# Antibody Fv designs against a Lactobacillaceae tautomerase

Target tautomerase sequence: MPLLRFDLYKAGWEDKSRVKQLLDLSYEVMRETFGAPEGDRYQIVSYHEPEDFIMADTGLGFTRTNQFISLSVRTRPRTTEQKENFYRELVARIHSDLGIDPQDVMINLVSNTDEDWSFGLGKAQFLTGDL

Starting Fv, numbered sequentially along each chain: VH: QVQLTESGPGLVAPSQSLSITCTVSGFSLTTSRVHWVRQPPGKGLEWLVVILSSGNKHYNSALKSRLSISKDNSKSQVFLKMNSLQTDDTAMYYCARDVALSYWGQGTTLTVSS VL: DIELTQSPATLSVTPGDSVSLSCRASQSVNFLLHWYQQKSHESPRLLIKYADLRMSGIPSRFSGSGSGTDFTLSINSVETEDFGMYFCQQAYNNPQTFGGGTKLEIK

All structures and binding effects described here were computed, and none has been tested experimentally.

## 1. Light-chain positions 30, 50 and 92

The first design changed light-chain N to R at position 30, Y to L at 50 and Y to S at 92. On the target, N30 had touched P102, Y50 had lain against R88, E89 and A92, and Y92 against H95 and P102, both tyrosines also making hydrogen bonds. Predicted binding was sharply reduced. No reliable pose emerged, perhaps because two aromatic rings were removed together.

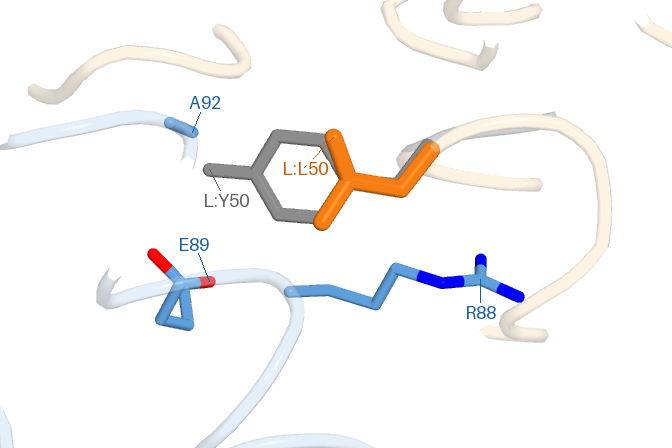
Light-chain Y50L overlaid on the template pose near target R88, E89 and A92, with the old side chain gray, the new one orange and the target blue. In every panel, a dashed line is a polar contact in that particular model; the text counts only contacts that most of the models share.

## 2. Light-chain positions 30, 50 and 92 revisited

The same light-chain residues became N to Y at position 30, Y to F at 50 and Y to E at 92, again altering the contacts from target R88 to P102. This design scored below the template. Y30 gained a hydrogen bond to target D101, but F50 lost the one to E89, and E92 held only H95. These losses may have outweighed the gains.

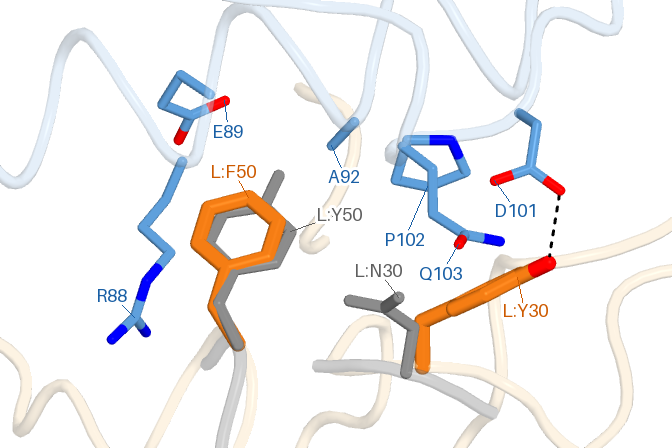
Light-chain Y50F and N30Y beside target R88, E89, D101 and P102.

## 3. Light-chain position 31

Light-chain F31, which rested against target R88, V91 and P102, was mutated from F to E. Predicted affinity decreased. The glutamate formed a salt bridge with R88, but the pose shifted and neighboring contacts with target H95 and P102 disappeared. A charge apparently could not replace the ring on this largely nonpolar patch.

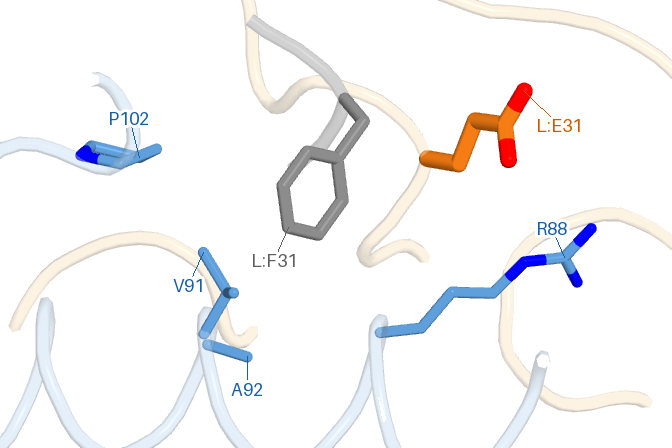
Light-chain F31E with target R88, V91 and P102.

## 4. Light-chain position 31 revisited

The next mutation, light-chain F to L at position 31, placed a nonpolar residue at the same contact with target R88, V91 and P102. Predicted binding fell steeply, and the complex could not be modeled confidently. Hydrophobicity alone seemed insufficient, suggesting that the ring's size and flat shape mattered.

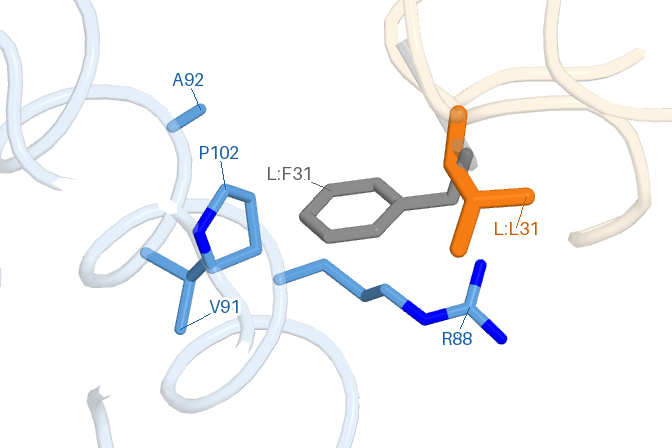
Light-chain F31L with target R88, V91 and P102.

## 5. Heavy-chain 99, light-chain 52 and 92

Heavy-chain V to P at position 99 was combined with light-chain D to S at 52 and Y to S at 92. V99 had grazed target A92, R93 and S96, D52 had paired with R88, and Y92 had engaged H95, D101 and P102. The design scored far below the template. Without a dependable pose, lost contacts could not be separated from a possible loop distortion by proline.

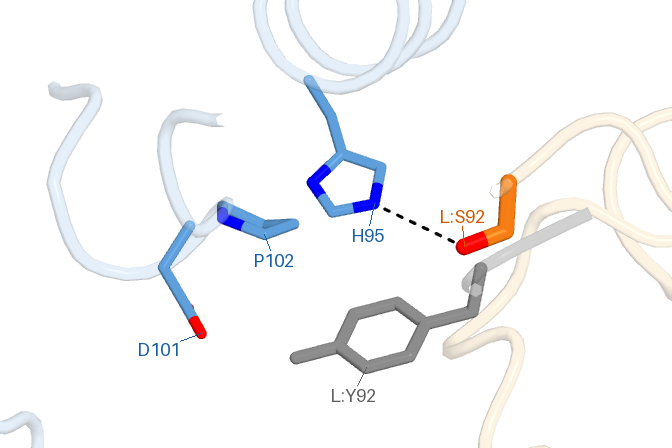
Light-chain Y92S near target H95, D101 and P102.

## 6. Heavy-chain 31 and 52, light-chain 31

Heavy-chain T to S at position 31 and L to W at 52 replaced residues touching target E28 and D97, respectively. Light-chain F to N at 31 replaced the ring against target V91. Predicted affinity decreased greatly, and the pose was uncertain. Given the earlier single mutations, losing F31 was a plausible cause.

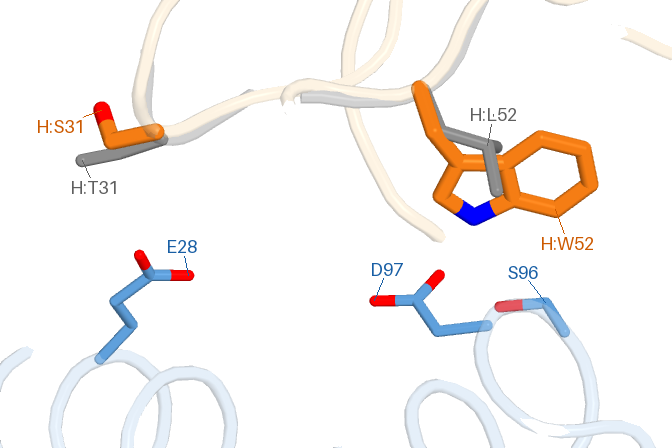
Heavy-chain L52W and T31S overlaid on the template pose near target E28, S96 and D97.

## 7. Light-chain position 49

Light-chain framework residue K49 hydrogen-bonded to target N85 and formed a salt bridge with E89. Mutating K to H reduced predicted binding. Histidine kept the bond to N85 but lost the salt bridge, probably because it is shorter and mostly uncharged.

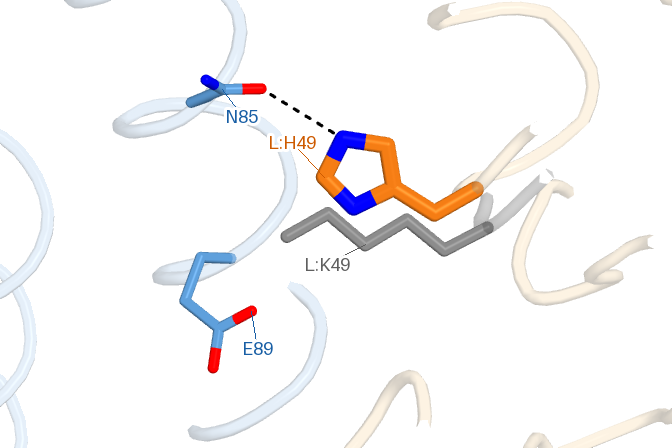
Light-chain K49H with target N85 and E89.

## 8. Heavy-chain 52 and 58, light-chain 52

This design carried heavy-chain L to E at position 52 and H to N at 58, with light-chain D to I at 52. The original residues had, respectively, touched target D97, brushed S96 and paired with R88. It scored below the template. E52 brought a negative charge close to D97, N58 made no stable contact, and I52 merely leaned on R88. Repulsion and the missing salt bridge may both have contributed.

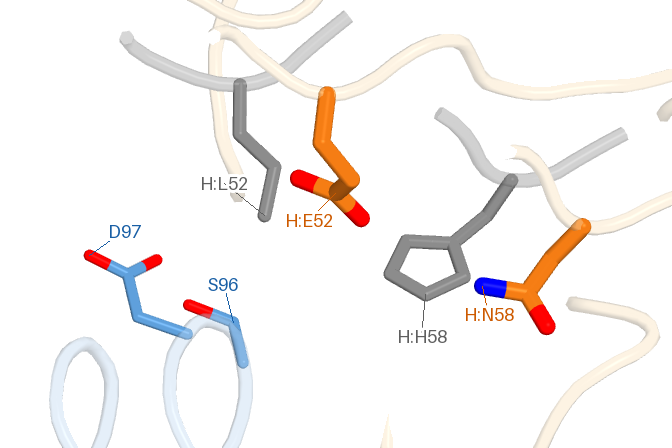
Heavy-chain L52E and H58N near target S96 and D97.

## 9. Light-chain positions 31, 32 and 50

The light chain received F to L at position 31, L to G at 32 and Y to I at 50. Together these residues had covered target R88, E89, V91, A92, H95 and P102. Predicted binding was severely reduced, leaving no trustworthy pose. The mutation at 31 had done as much alone, so little could be inferred about the others.

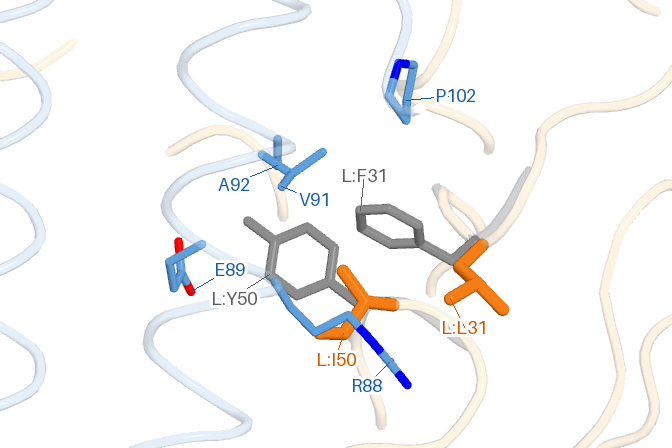
Light-chain Y50I and F31L overlaid on the template pose near target R88, E89, V91 and P102.

## 10. Heavy-chain position 33

Heavy-chain R to H at position 33 replaced an arginine that hydrogen-bonded to target S96 and paired with D97, while lying near the like charge of R93. Predicted binding improved, and this design became the template. Histidine hydrogen-bonded to both S96 and D97. Elsewhere, heavy-chain T31 gained a backbone hydrogen bond with target R93, and heavy-chain R97 a salt bridge with target E32. Relieving the repulsion from R93 probably outweighed the lost pairing with D97.

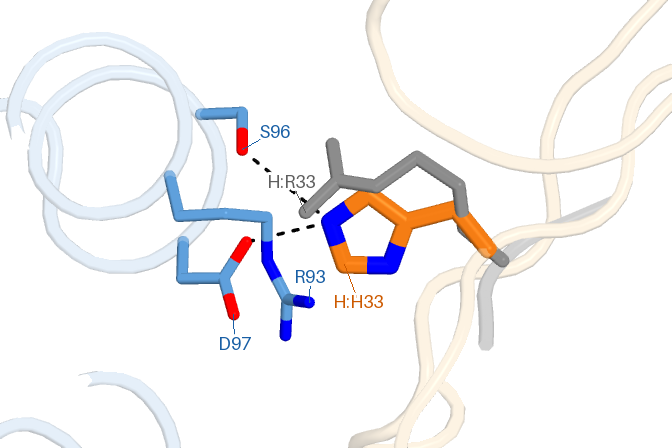
Heavy-chain R33H with target R93, S96 and D97.

## 11. Heavy-chain 54 and 98, light-chain 32

Heavy-chain S to K at position 54 and D to L at 98 accompanied light-chain L to R at 32. S54 had skimmed target Q21, D98 had paired with R93, and L32 had rested on A92 and H95. The design scored far below the template and gave no credible pose. A long, charged arginine may have fitted poorly against A92, although its effect was not isolated.

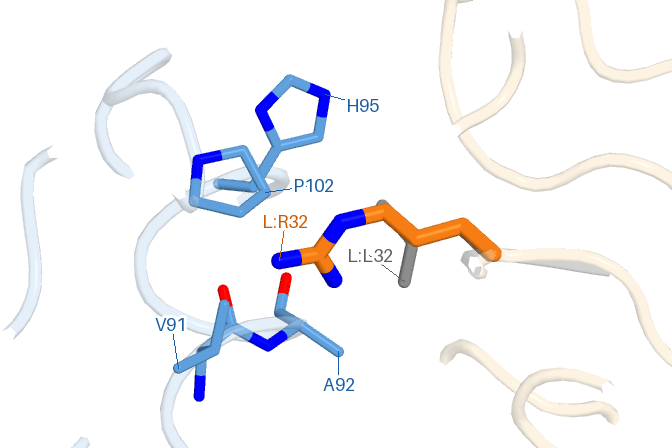
Light-chain L32R overlaid on the template pose near target A92 and H95.

## 12. Heavy-chain 98, light-chain 50 and 92

Heavy-chain D to Q at position 98 altered the partner of target R93. Light-chain Y to Q at 50 and Y to S at 92 replaced the rings lying on target R88 and H95. Predicted affinity dropped sharply. The pose was unresolved, as in the first design, which also lacked both rings.

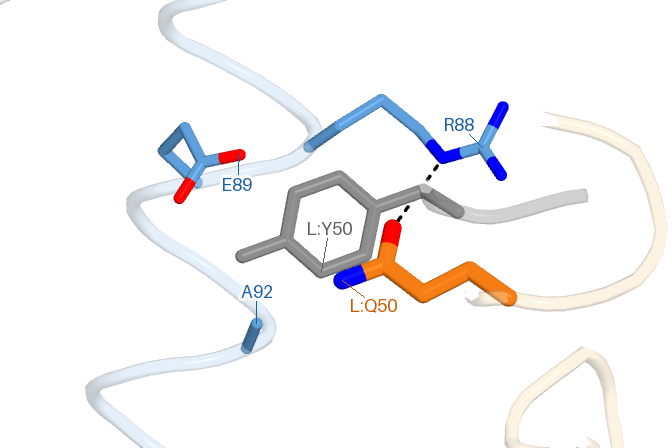
Light-chain Y50Q near target R88, E89 and A92.

## 13. Heavy-chain 33 and 34, light-chain 32

The mutations were heavy-chain H to Q at position 33 and V to I at 34, plus light-chain L to M at 32. H33 had bonded to target S96 and D97, V34 had no steady contact, and L32 had touched A92 and H95. The design scored above the template and replaced it. All three positions kept their contact patterns, while heavy-chain V99 settled onto target A92 and heavy-chain D98 lost its salt bridge with R93. These changes did not clearly explain the gain.

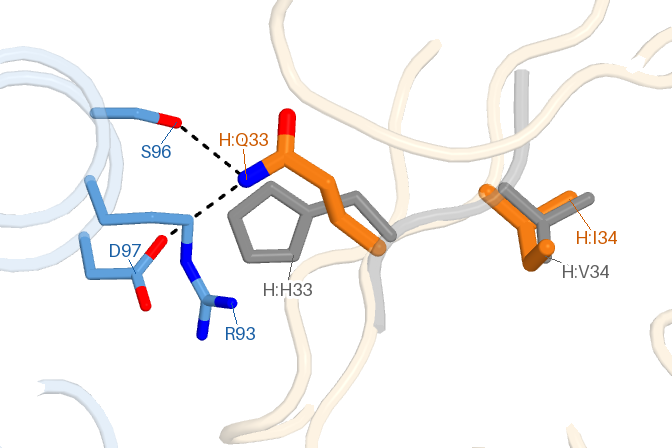
Heavy-chain H33Q and V34I near target R93, S96 and D97.

## 14. Heavy-chain 98 and 101, light-chain 32

Heavy-chain D to G at position 98 and L to M at 101 affected residues without stable target contacts. Light-chain M to L at 32 restored the original residue against target A92 and H95. Predicted binding was essentially unchanged, and the template was kept. Contacts stayed the same, suggesting that leucine and methionine served about equally well.

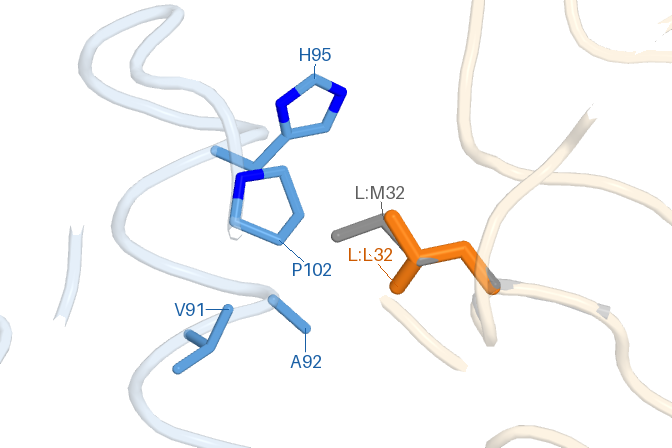
Light-chain M32L with target A92 and H95.

## 15. Heavy-chain 56, light-chain 91 and 92

Heavy-chain N to Q at position 56 and light-chain A to S at 91, both at sites without steady contacts, joined light-chain Y to M at 92. The tyrosine had touched target H95 and P102 and hydrogen-bonded to D101. Predicted affinity increased, and all three mutations were carried forward. M92 retained the packing and backbone hydrogen bond with H95 but released D101 and P102. Q56 just reached target D97, and S91 just reached H95. The source of the gain was unclear, but the ring at 92 appeared dispensable.

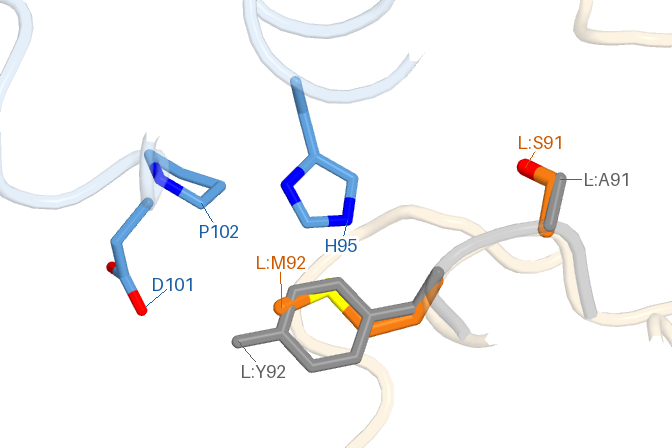
Light-chain Y92M and A91S near target H95, D101 and P102.

## 16. Light-chain position 31

Light-chain F31, now lying against target R88 and V91, was changed from F to V. Predicted binding was reduced. Valine made no lasting contact, and light-chain N30 and M32 lost their hold on target P102 and H95, respectively. The ring probably helped seat its neighbors as well.

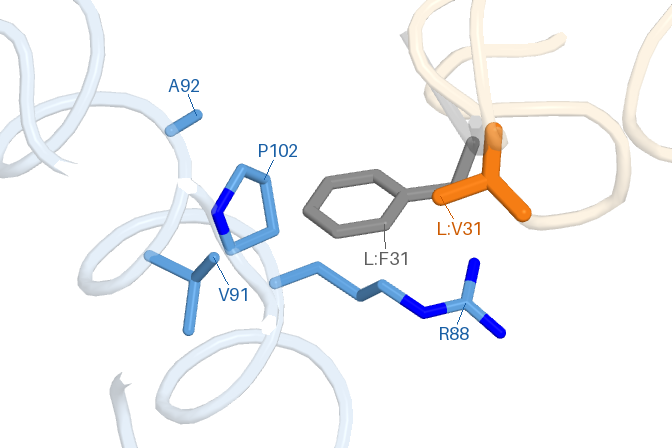
Light-chain F31V near target R88, V91 and P102.

## 17. Heavy-chain 31 and 56, light-chain 50

Heavy-chain T to E at position 31 and Q to Y at 56 were combined with light-chain Y to F at 50. T31 had contacted target E28 and R93, Q56 had brushed D97, and Y50 had hydrogen-bonded to E89. The design scored below the template. E31 paired with target R31 but approached the like-charged E38 and lost the backbone bond with R93. Y56 made no steady contact, and F50 kept its packing but lacked the hydroxyl for E89. Any of these could have contributed.

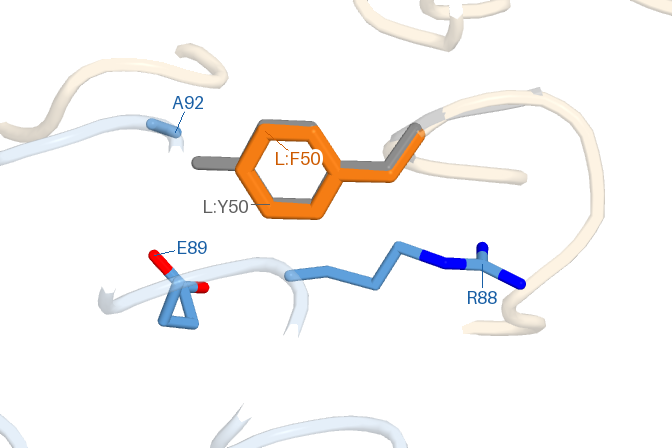
Light-chain Y50F with target R88, E89 and A92.

## The resulting design and the target's preferences

Design 15 was the best overall, with a confidently modeled interface and predicted binding far better than at the start. It carried heavy-chain Q33, I34 and Q56 and light-chain M32, S91 and M92.

Final sequence: VH: QVQLTESGPGLVAPSQSLSITCTVSGFSLTTSQIHWVRQPPGKGLEWLVVILSSGQKHYNSALKSRLSISKDNSKSQVFLKMNSLQTDDTAMYYCARDVALSYWGQGTTLTVSS VL: DIELTQSPATLSVTPGDSVSLSCRASQSVNFMLHWYQQKSHESPRLLIKYADLRMSGIPSRFSGSGSGTDFTLSINSVETEDFGMYFCQQSMNNPQTFGGGTKLEIK

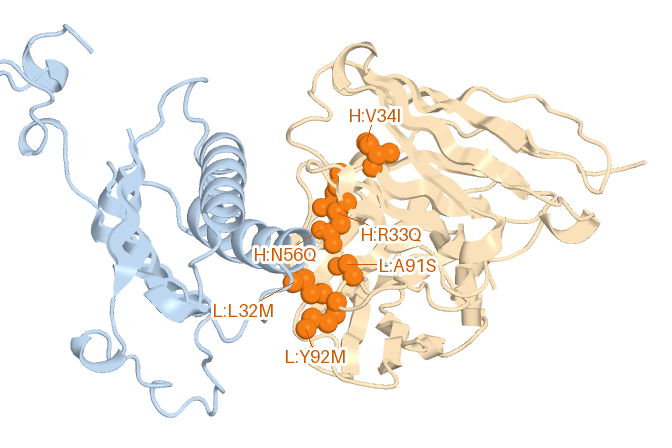
The final complex, with the target pale blue, the binder pale orange and side chains differing from the start shown as orange spheres.

The predictions favored a binder centered on the target helix spanning E84 to D97. On the light chain, they favored phenylalanine at 31 against target R88 and V91, and lysine at 49 beside N85 and E89. Tyrosine at 50 and aspartate at 52 also appeared to suit R88 and E89, although neither was mutated alone. Leucine or methionine fitted position 32, and methionine could replace tyrosine at 92 against target H95. On the heavy chain, position 33 did best with a largely neutral hydrogen-bonding residue, glutamine or histidine, facing target S96 and D97.

The clearest things to avoid were replacing light-chain F31 with a smaller or charged residue, removing the charge of light-chain K49, and placing arginine at heavy-chain 33 beside target R93. Combined mutations argued more tentatively against serine at light-chain 92 and against acidic residues near target D97 or E38.